Biochemist: This site on a TolC family protein from Sphingobacteriaceae is mostly helical, with acidic and basic side chains set among greasy ones. How does an antibody Fv satisfy both kinds of chemistry?

The target is: MSVLPTEKALELERLEKIATEKRIAYEKLDNELFAKNASQDIALLPEYTKAKRELTQAVNDYNTFRFSLSVAYNI

The starting Fv is: VH: EVQLQQSGAELVRPGALVKLSCKASGFIFTDLRIHWVKQRPEQGLELIGWIYPGRGSTIYDPKFQDKASITADTSSNTAYLQLSSLTSEDTAVYYCARLSLDSLNYWGQGTTLTVSS VL: DIKMTQSPSSMSASLGESVTITCKASRDIEVLLSWYQQKPWKSPKTLIYYMFFLNDGVPSRFSGSGSGQDYSLTISSLESDDTATYYCLQRPNRPYTFGSGTKLELK

In silico complex, binder last:
């Protein structure tokens, strides 16, 4: 990481922040929906599915970029 | 500080019924789920189910649906795991835990149950 | 109903080495996987939740990776205190399922 250009380091930080925000939102929603719908499978609810998809995408975006940096900068 | 304090070890005979307890402190008991986990050395960790104490709502792994009953008492901040028709297969350590979706994951110290004839 | 296959079931390693433990899900679990450490005679503790978020107090030499059905935990700069059994847990599908565990011994 010490040889990583500043612009790449900032983009990695940005992607990590997005993944963190999506994690927090997903956790909050999962807890709220379980509290309301405890006897039902919440996995099919549109808002739950959307939040899960956004978290998954953010995590994948971060990991893809991180991997590209490890290849490009031999780190 | 979050704590999950479990009841002491149990030695019981086959066919009996046992009720294990898990007293919570350091968080709002009615706001979060409490999970129960079984551990035998050869089988690792198995989720039994969980309860949302605020509504008393429970979910069980189908494997435990006829074995386990999870309840909570909000006046004492205590969750319970009741196991019925005990056999040697039920000999294990039982944990209560917050397998929470946030960073505040906590496990109780475990309760050893021995089913012996 | 999702099977989690963990490998290896056990391993030995030397101080300072790196090791990798894998979990394979029977279907896509959408990167929603957590890692737990259980030291002998102690209750489990959370290492990593949602693949790469380190729990408080967990050193950065622990890291997660993977996608789809294939996930791994890497422990670098091994210390003797890392002797433990490691479990994965998948979260997107109820009932949540643990992996079978990997016992790690340090020499």
């Amino acid at each position: 990481m010490s040889v990583l250009p500043t612009e790449k380091a900032l983009e990695l930080e940005r992607l990590e922040k997005i993944a963190t925000e999506k994690r927090i939102a997903y956790e909050k929603l999962d807890n709220e929906l379980f509290a309301k719908n405890a006897s039902q499978d919440i996995a099919l609810l549109p808002e739950y599915t959307k939040a899960k998809r956004e978290l998954t995408q953010a995590v994948n975006d971060y990991n893809t970029f991180r991997f590209s940096l490890s290849v490009a900068y031999n780190i | 500080e979050v704590q999950l304090q479990q009841s002491g070890a149990e030695l019981v005979r086959p066919g009996a019924l046992v009720k294990l307890s898990c007293k919570a402190s350091g968080f709002i008991f009615t706001d979060l789920r409490i999970h129960w986990v079984k551990q035998r050395p050869e089988q690792g960790l198995e989720l039994i189910g969980w309860i949302y104490p605020g509504r008393g709502s429970t979910i069980y792994d189908p494997k435990f649906q006829d074995k386990a009953s999870i309840t909570a008492d909000t006046s004492s901040n205590t969750a319970y795991l009741q196991l019925s028709s005990l056999t040697s297969e039920d000999t294990a350590v039982y944990y209560c835990a917050r397998l929470s979706l946030d960073s505040l994951n906590y496990w109780g110290q475990g309760t050893t149950l021995t089913v012996s004839s | 109903d999702i099977k989690m296959t963990q490998s290896p079931s056990s391993m030995s390693a030397s101080l300072g080495e790196s090791v990798t433990i894998t979990c394979k899900a029977s279907r896509d679990i959408e990167v929603l996987l957590s890692w737990y450490q259980q030291k002998p005679w102690k209750s489990p503790k959370t290492l990593i939740y949602y693949m790469f978020f380190l729990n408080d107090g967990v050193p950065s030499r622990f890291s997660g990776s993977g996608s789809g059905q294939d996930y791994s935990l890497t422990i670098s700069s091994l210390e003797s205190d890392d002797t433990a059994t490691y479990y994965c847990l998948q979260r997107p599908n109820r009932p949540y399922t643990f992996g079978s565990g990997t016992k790690l011994e340090l020499k």

Structural biologist: We can only go by computed structures and binding effects, and without measurements they may be mistaken. HC and LC mark the antibody's heavy and light chains, each numbered sequentially rather than by an antibody scheme. Each round is compared with the parent, the best design so far.

Biochemist: The opening swap is HC L32Y, at a leucine that just grazes target N31. What happens?

Structural biologist: It ranks about level, so the parent stays. The variant can't be placed reliably on the target, which leaves the tyrosine's contacts unknown.

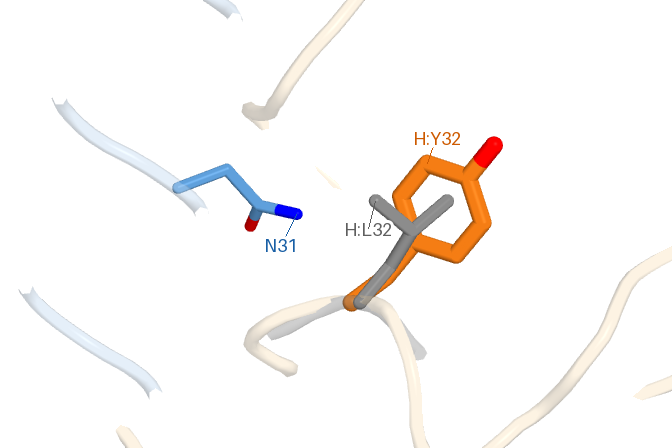
HC L32Y, overlaid on the parent's pose near target N31, with the old side chain gray, the new one orange and target residues blue. The close-ups each come from a single predicted structure, whose polar contacts are dashed; the text goes by what most predictions agree on, which may be fewer bonds.

Biochemist: LC P92 only brushes target K52. What about LC P92F?

Structural biologist: Predicted binding is much the same, and the swap isn't kept. Phenylalanine lies against K52 and adds a backbone hydrogen bond to it, but LC E30 loses its salt bridge to that lysine. The changes may cancel.

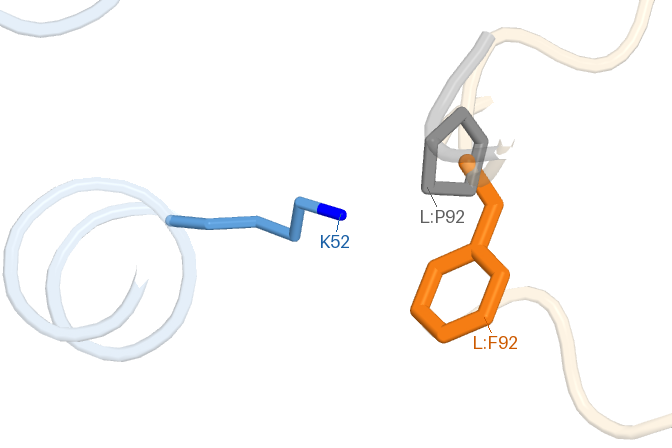
LC P92F beside target K52.

Biochemist: HC R55 rests on target A35. Does removing its charge with HC R55M matter?

Structural biologist: The ranking hardly moves, so arginine remains. Methionine also covers A35, and HC L101 gains a backbone hydrogen bond to target R23. The contact with alanine probably has no need of a charge.

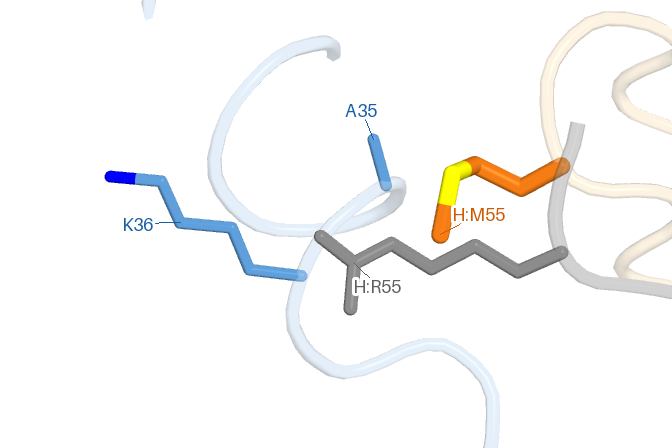
HC R55M with target A35 and K36.

Biochemist: Now HC L32Y comes with LC Y49M. The leucine skims target N31, and the framework tyrosine leans on target R23.

Structural biologist: Together they tie with the parent, and neither is kept. Neither new side chain holds a steady contact, and the pose shifts. HC Y52 meets target N31 and HC L101 gains the backbone bond to R23, while LC E30 loses its backbone bond to target T56 and LC V31 leaves target T56 and V59. It looks like an even trade.

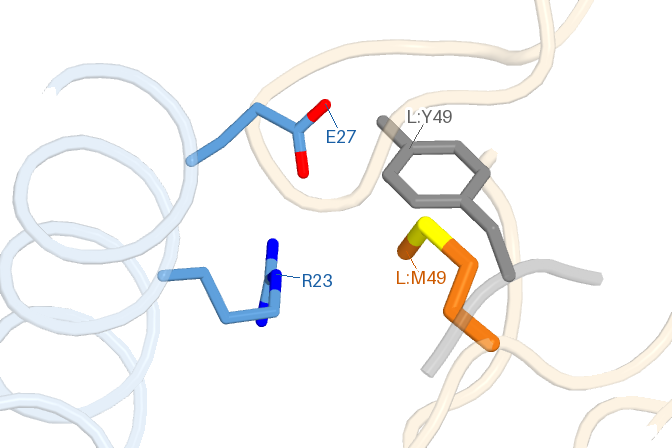
LC Y49M with target R23 and E27.

Biochemist: And LC Y49F alone, which takes just the hydroxyl off the ring touching target R23?

Structural biologist: Computed binding is essentially unchanged, and tyrosine stays. Phenylalanine makes no lasting target contact, suggesting that this touch on R23 contributes little.

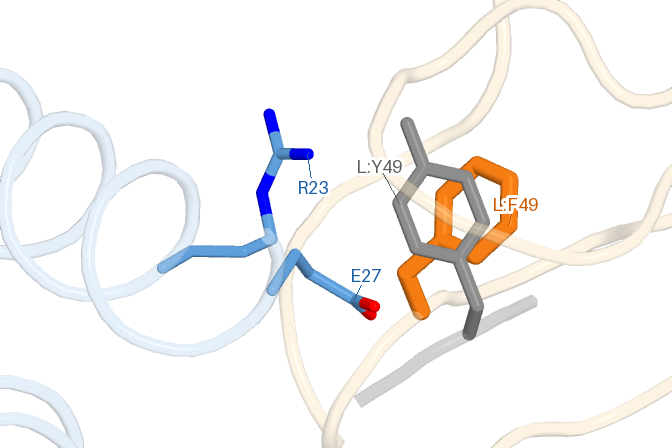
LC Y49F near target R23 and E27.

Biochemist: This round pairs LC Y50I with LC P92E. The tyrosine sits against target R23 and Y26, and the proline scarcely reaches target K52.

Structural biologist: Predicted binding is stronger, and both swaps enter the parent. Isoleucine contacts target R23 and L55. Glutamate makes a backbone hydrogen bond and a salt bridge to K52, which LC E30 no longer bridges. LC L32 picks up target Y26, LC F52 reaches target N63, and HC L101 forms its backbone bond to R23. Aliphatic packing and charge pairing could each help, but this round can't divide the credit.

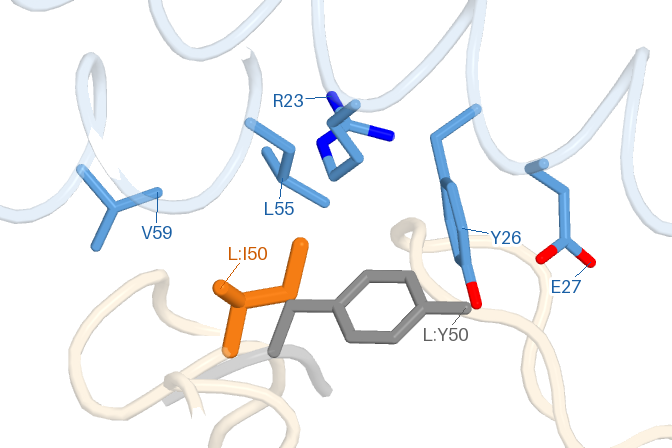
LC Y50I among target R23, Y26, E27, L55 and V59.

Biochemist: LC F52 now touches target V59, Y62 and N63. What does LC F52V do?

Structural biologist: It brings a predicted gain and is carried forward. Valine keeps those neighbours and adds target R66, while LC M51 nestles against N63 and LC S65 hydrogen-bonds to it. The smaller side chain probably lets this part of the LC settle closer to the helix.

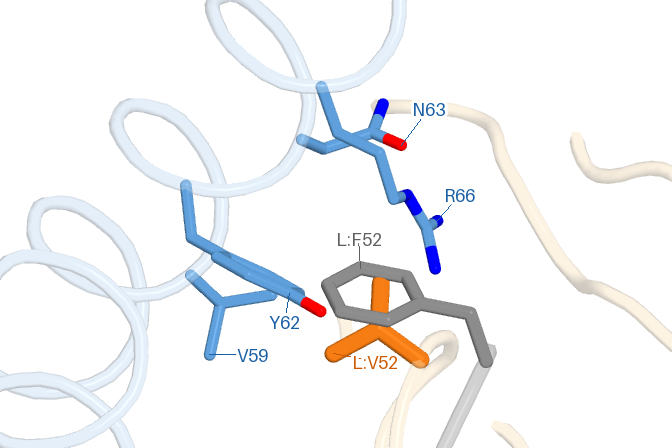
LC F52V with target V59, Y62, N63 and R66.

Biochemist: LC V52I adds one carbon to that valine amid target V59, Y62, N63 and R66. Any effect?

Structural biologist: It ranks alongside the parent, which keeps valine. Isoleucine touches only V59 and Y62, so a compact branched shape may matter more than the exact set of neighbours.

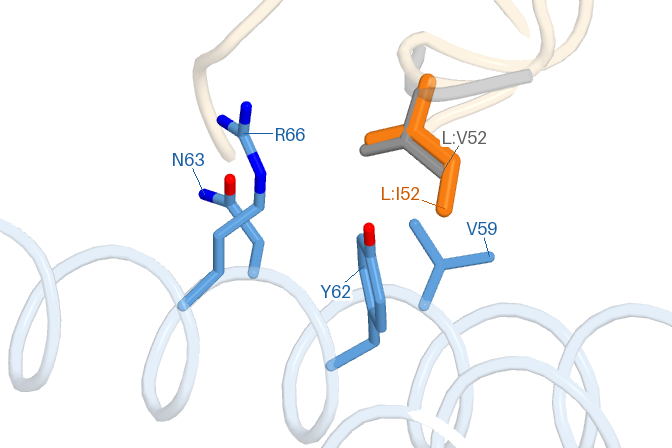
LC V52I with target V59, Y62, N63 and R66.

Biochemist: Suppose both aromatics return, with LC I50Y and LC V52F. The isoleucine contacts target R23 and L55, and the valine target V59, Y62, N63 and R66.

Structural biologist: That is a large predicted loss, and both are dropped. Tyrosine retains R23 and L55 and hydrogen-bonds to target E27, but phenylalanine holds only V59 and N63. LC F53 gains V59 and Y62, and HC D102 leaves the like-charged E27. However, HC L101 loses target Y26 and its backbone bond to R23. The two rings may disturb how both chains sit. LC E92 is still present, so it apparently can't sustain the earlier gains alone.

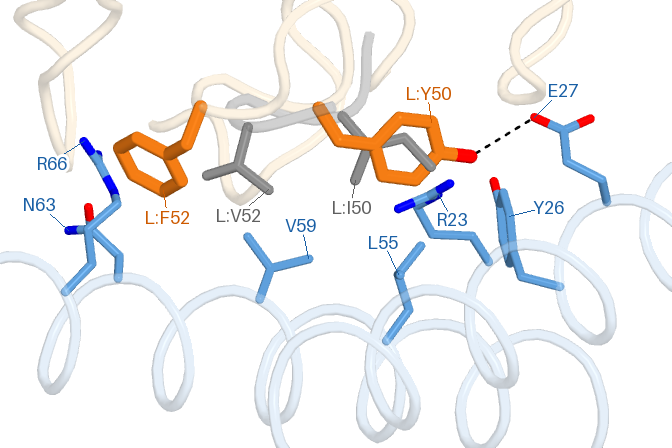
LC I50Y and LC V52F with target residues including R23, E27, L55, V59 and N63.

Biochemist: HC R33 forms a salt bridge with target D30, hydrogen-bonds to target N31 and lies on target F34. How does HC R33Y fare?

Structural biologist: Computed binding goes down, so arginine stays. Tyrosine keeps F34 and finds a hydrogen bond to the backbone of target A35, but that seems poor compensation for losing D30 and N31.

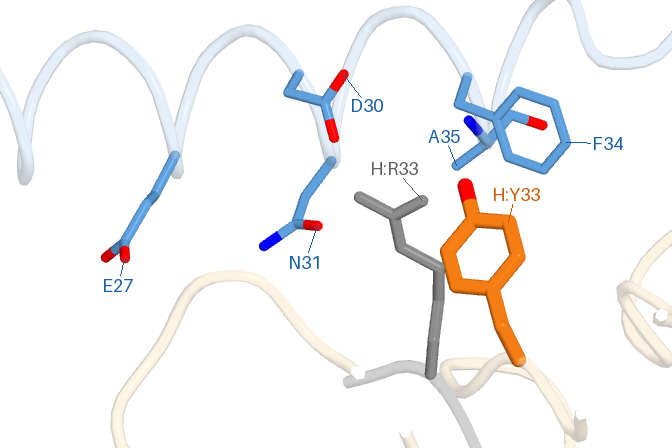
HC R33Y with target D30, N31, F34 and A35.

Biochemist: LC F53 spreads over target A19, T20 and R23. What about LC F53L?

Structural biologist: It ranks worse and is set aside. Leucine touches target A19 and Y62, giving up T20 and R23. LC E30 trades its backbone bond to target T56 for a salt bridge to target K52, LC I50 gains target V59, and LC S65 loses its bond to target N63. The broad ring probably covers this patch better.

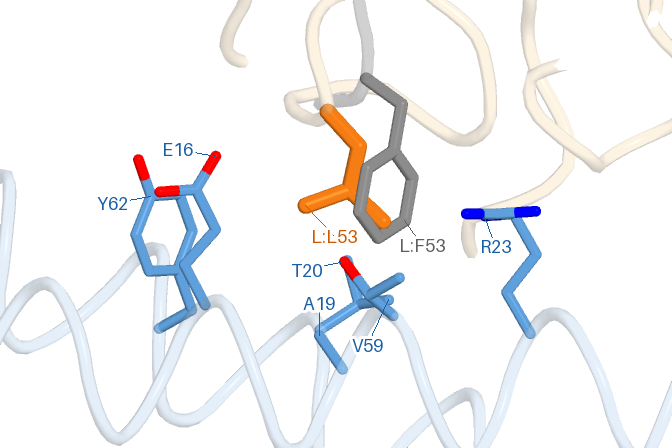
LC F53L with target A19, T20, R23 and Y62.

Biochemist: Next come HC L101K and LC R91G together. The leucine makes backbone hydrogen bonds to target R23 and E27 and contacts target Y26 and E27. The arginine forms salt bridges with target E27 and D30.

Structural biologist: Predicted binding holds about steady, and the parent stands. Lysine only rests against E27, and glycine has no persistent contact. HC R33 loses its bond to target N31, but LC R94 pairs with D30, LC M51 reaches target V59, and HC D102 no longer sits close to E27. These adjustments may offset the losses, though the swaps' separate effects are unknown.

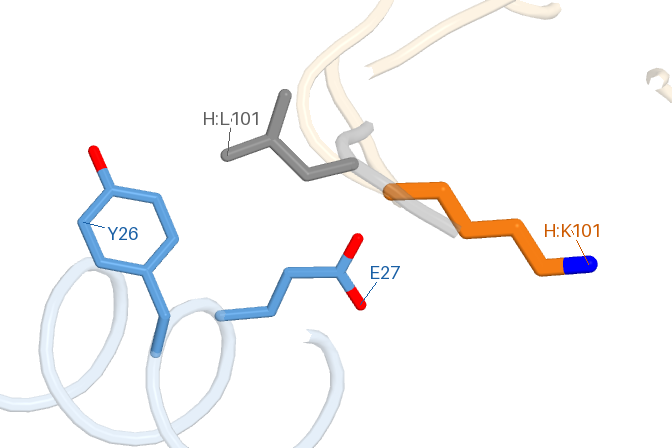
HC L101K beside target Y26 and E27.

Biochemist: HC R33Q puts a neutral polar side chain where arginine engages target D30, N31 and F34. What follows?

Structural biologist: Weaker predicted binding, so the swap is discarded. Glutamine retains only F34. HC L101 also stops packing against target E27, and LC S65 loses its bond to target N63. Both replacements at HC position 33 forfeit D30 and N31, which points to arginine's charge and reach.

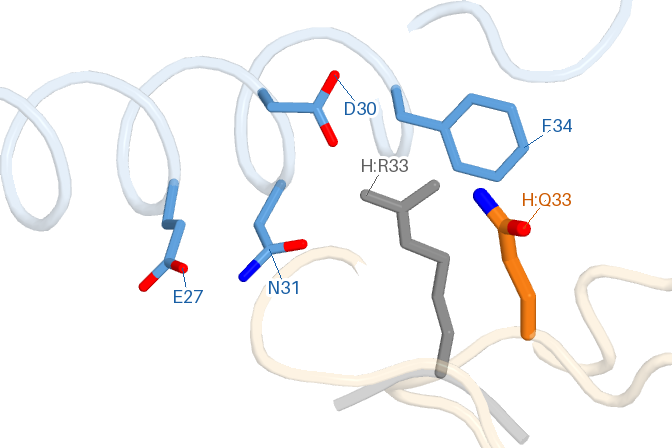
HC R33Q with target E27, D30, N31 and F34.

Biochemist: LC E30 touches target T56 and makes a backbone hydrogen bond with it. How about the shorter acid, LC E30D?

Structural biologist: The result is a predicted loss, and glutamate remains. Aspartate still touches T56 but lacks the hydrogen bond. HC L101 loses its backbone bond to target R23, and HC D102 presses against target E27. Since the charge is unchanged, length is the likely issue.

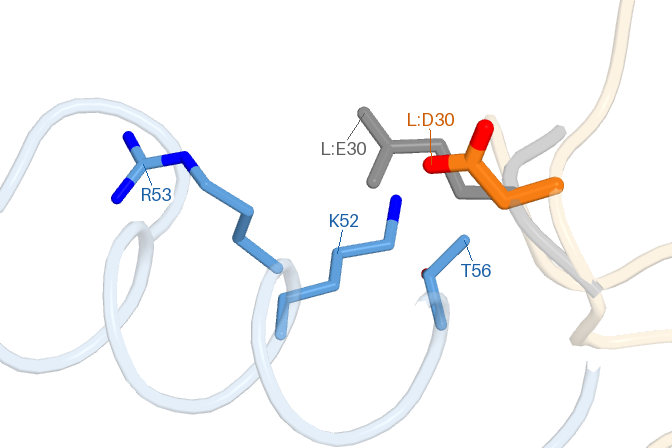
LC E30D with target K52, R53 and T56.

Biochemist: And HC L101F? That leucine lies against target Y26 and E27, with backbone bonds to target R23 and E27.

Structural biologist: Computed binding goes up, making this the parent. Phenylalanine preserves the backbone bonds and the Y26 contact, though not the packing against E27, and LC R94 gains a hydrogen bond to the backbone of target Q40. An aromatic partner may suit Y26, but the contacts don't settle the cause.

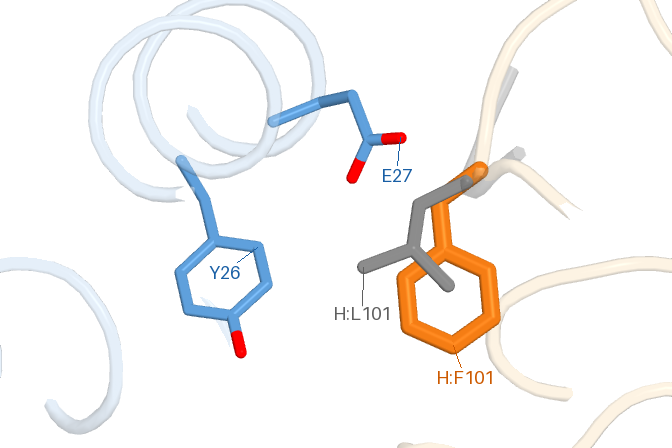
HC L101F beside target Y26 and E27.

Biochemist: HC Y52 rests on target A35. What does trimming it with HC Y52S do?

Structural biologist: There is little change in rank, and tyrosine is retained. Serine touches target F34 instead, LC E30 slips off target K52, and LC R94 loses its bond to target Q40. The large ring seems dispensable here.

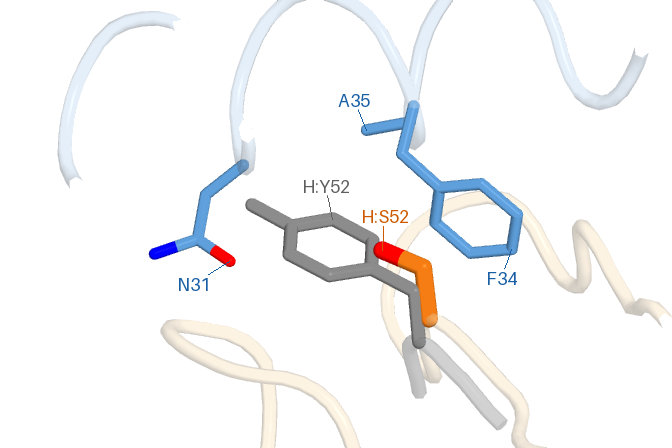
HC Y52S with target N31, F34 and A35.

Biochemist: Which design comes out best overall?

Structural biologist: The one carrying LC Y50I, LC F52V, LC P92E and HC L101F. It ranks far better than the start, with moderate confidence in its predicted interface.

Its sequence is: VH: EVQLQQSGAELVRPGALVKLSCKASGFIFTDLRIHWVKQRPEQGLELIGWIYPGRGSTIYDPKFQDKASITADTSSNTAYLQLSSLTSEDTAVYYCARLSFDSLNYWGQGTTLTVSS VL: DIKMTQSPSSMSASLGESVTITCKASRDIEVLLSWYQQKPWKSPKTLIYIMVFLNDGVPSRFSGSGSGQDYSLTISSLESDDTATYYCLQRENRPYTFGSGTKLELK

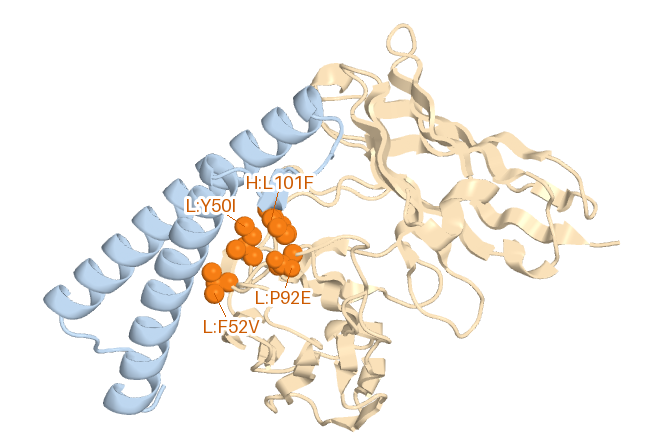
The whole final complex, with the target pale blue, the binder pale orange and side chains that differ from the start as orange spheres.

Biochemist: So what does this target want from a binder?

Structural biologist: The predictions favor arginine at HC 33 to engage target D30 and N31, with HC W50 and HC I59 joining it around target F34. They favor phenylalanine at HC 101 against target Y26, and at LC 53 across target A19, T20 and R23. At LC 52 they prefer a compact branched residue, valine or isoleucine, by target V59 and Y62, and at LC 30 a glutamate by target T56. Isoleucine at LC 50, on target R23 and L55, and glutamate at LC 92, facing target K52, are favored as a pair.

HC 52, HC 55 and LC 49 look tolerant of the swaps tried. The predictions argue against neutral replacements for HC R33, a shorter acid at LC 30, leucine at LC 53 and, most of all, bulky aromatics at LC 50 and LC 52 together.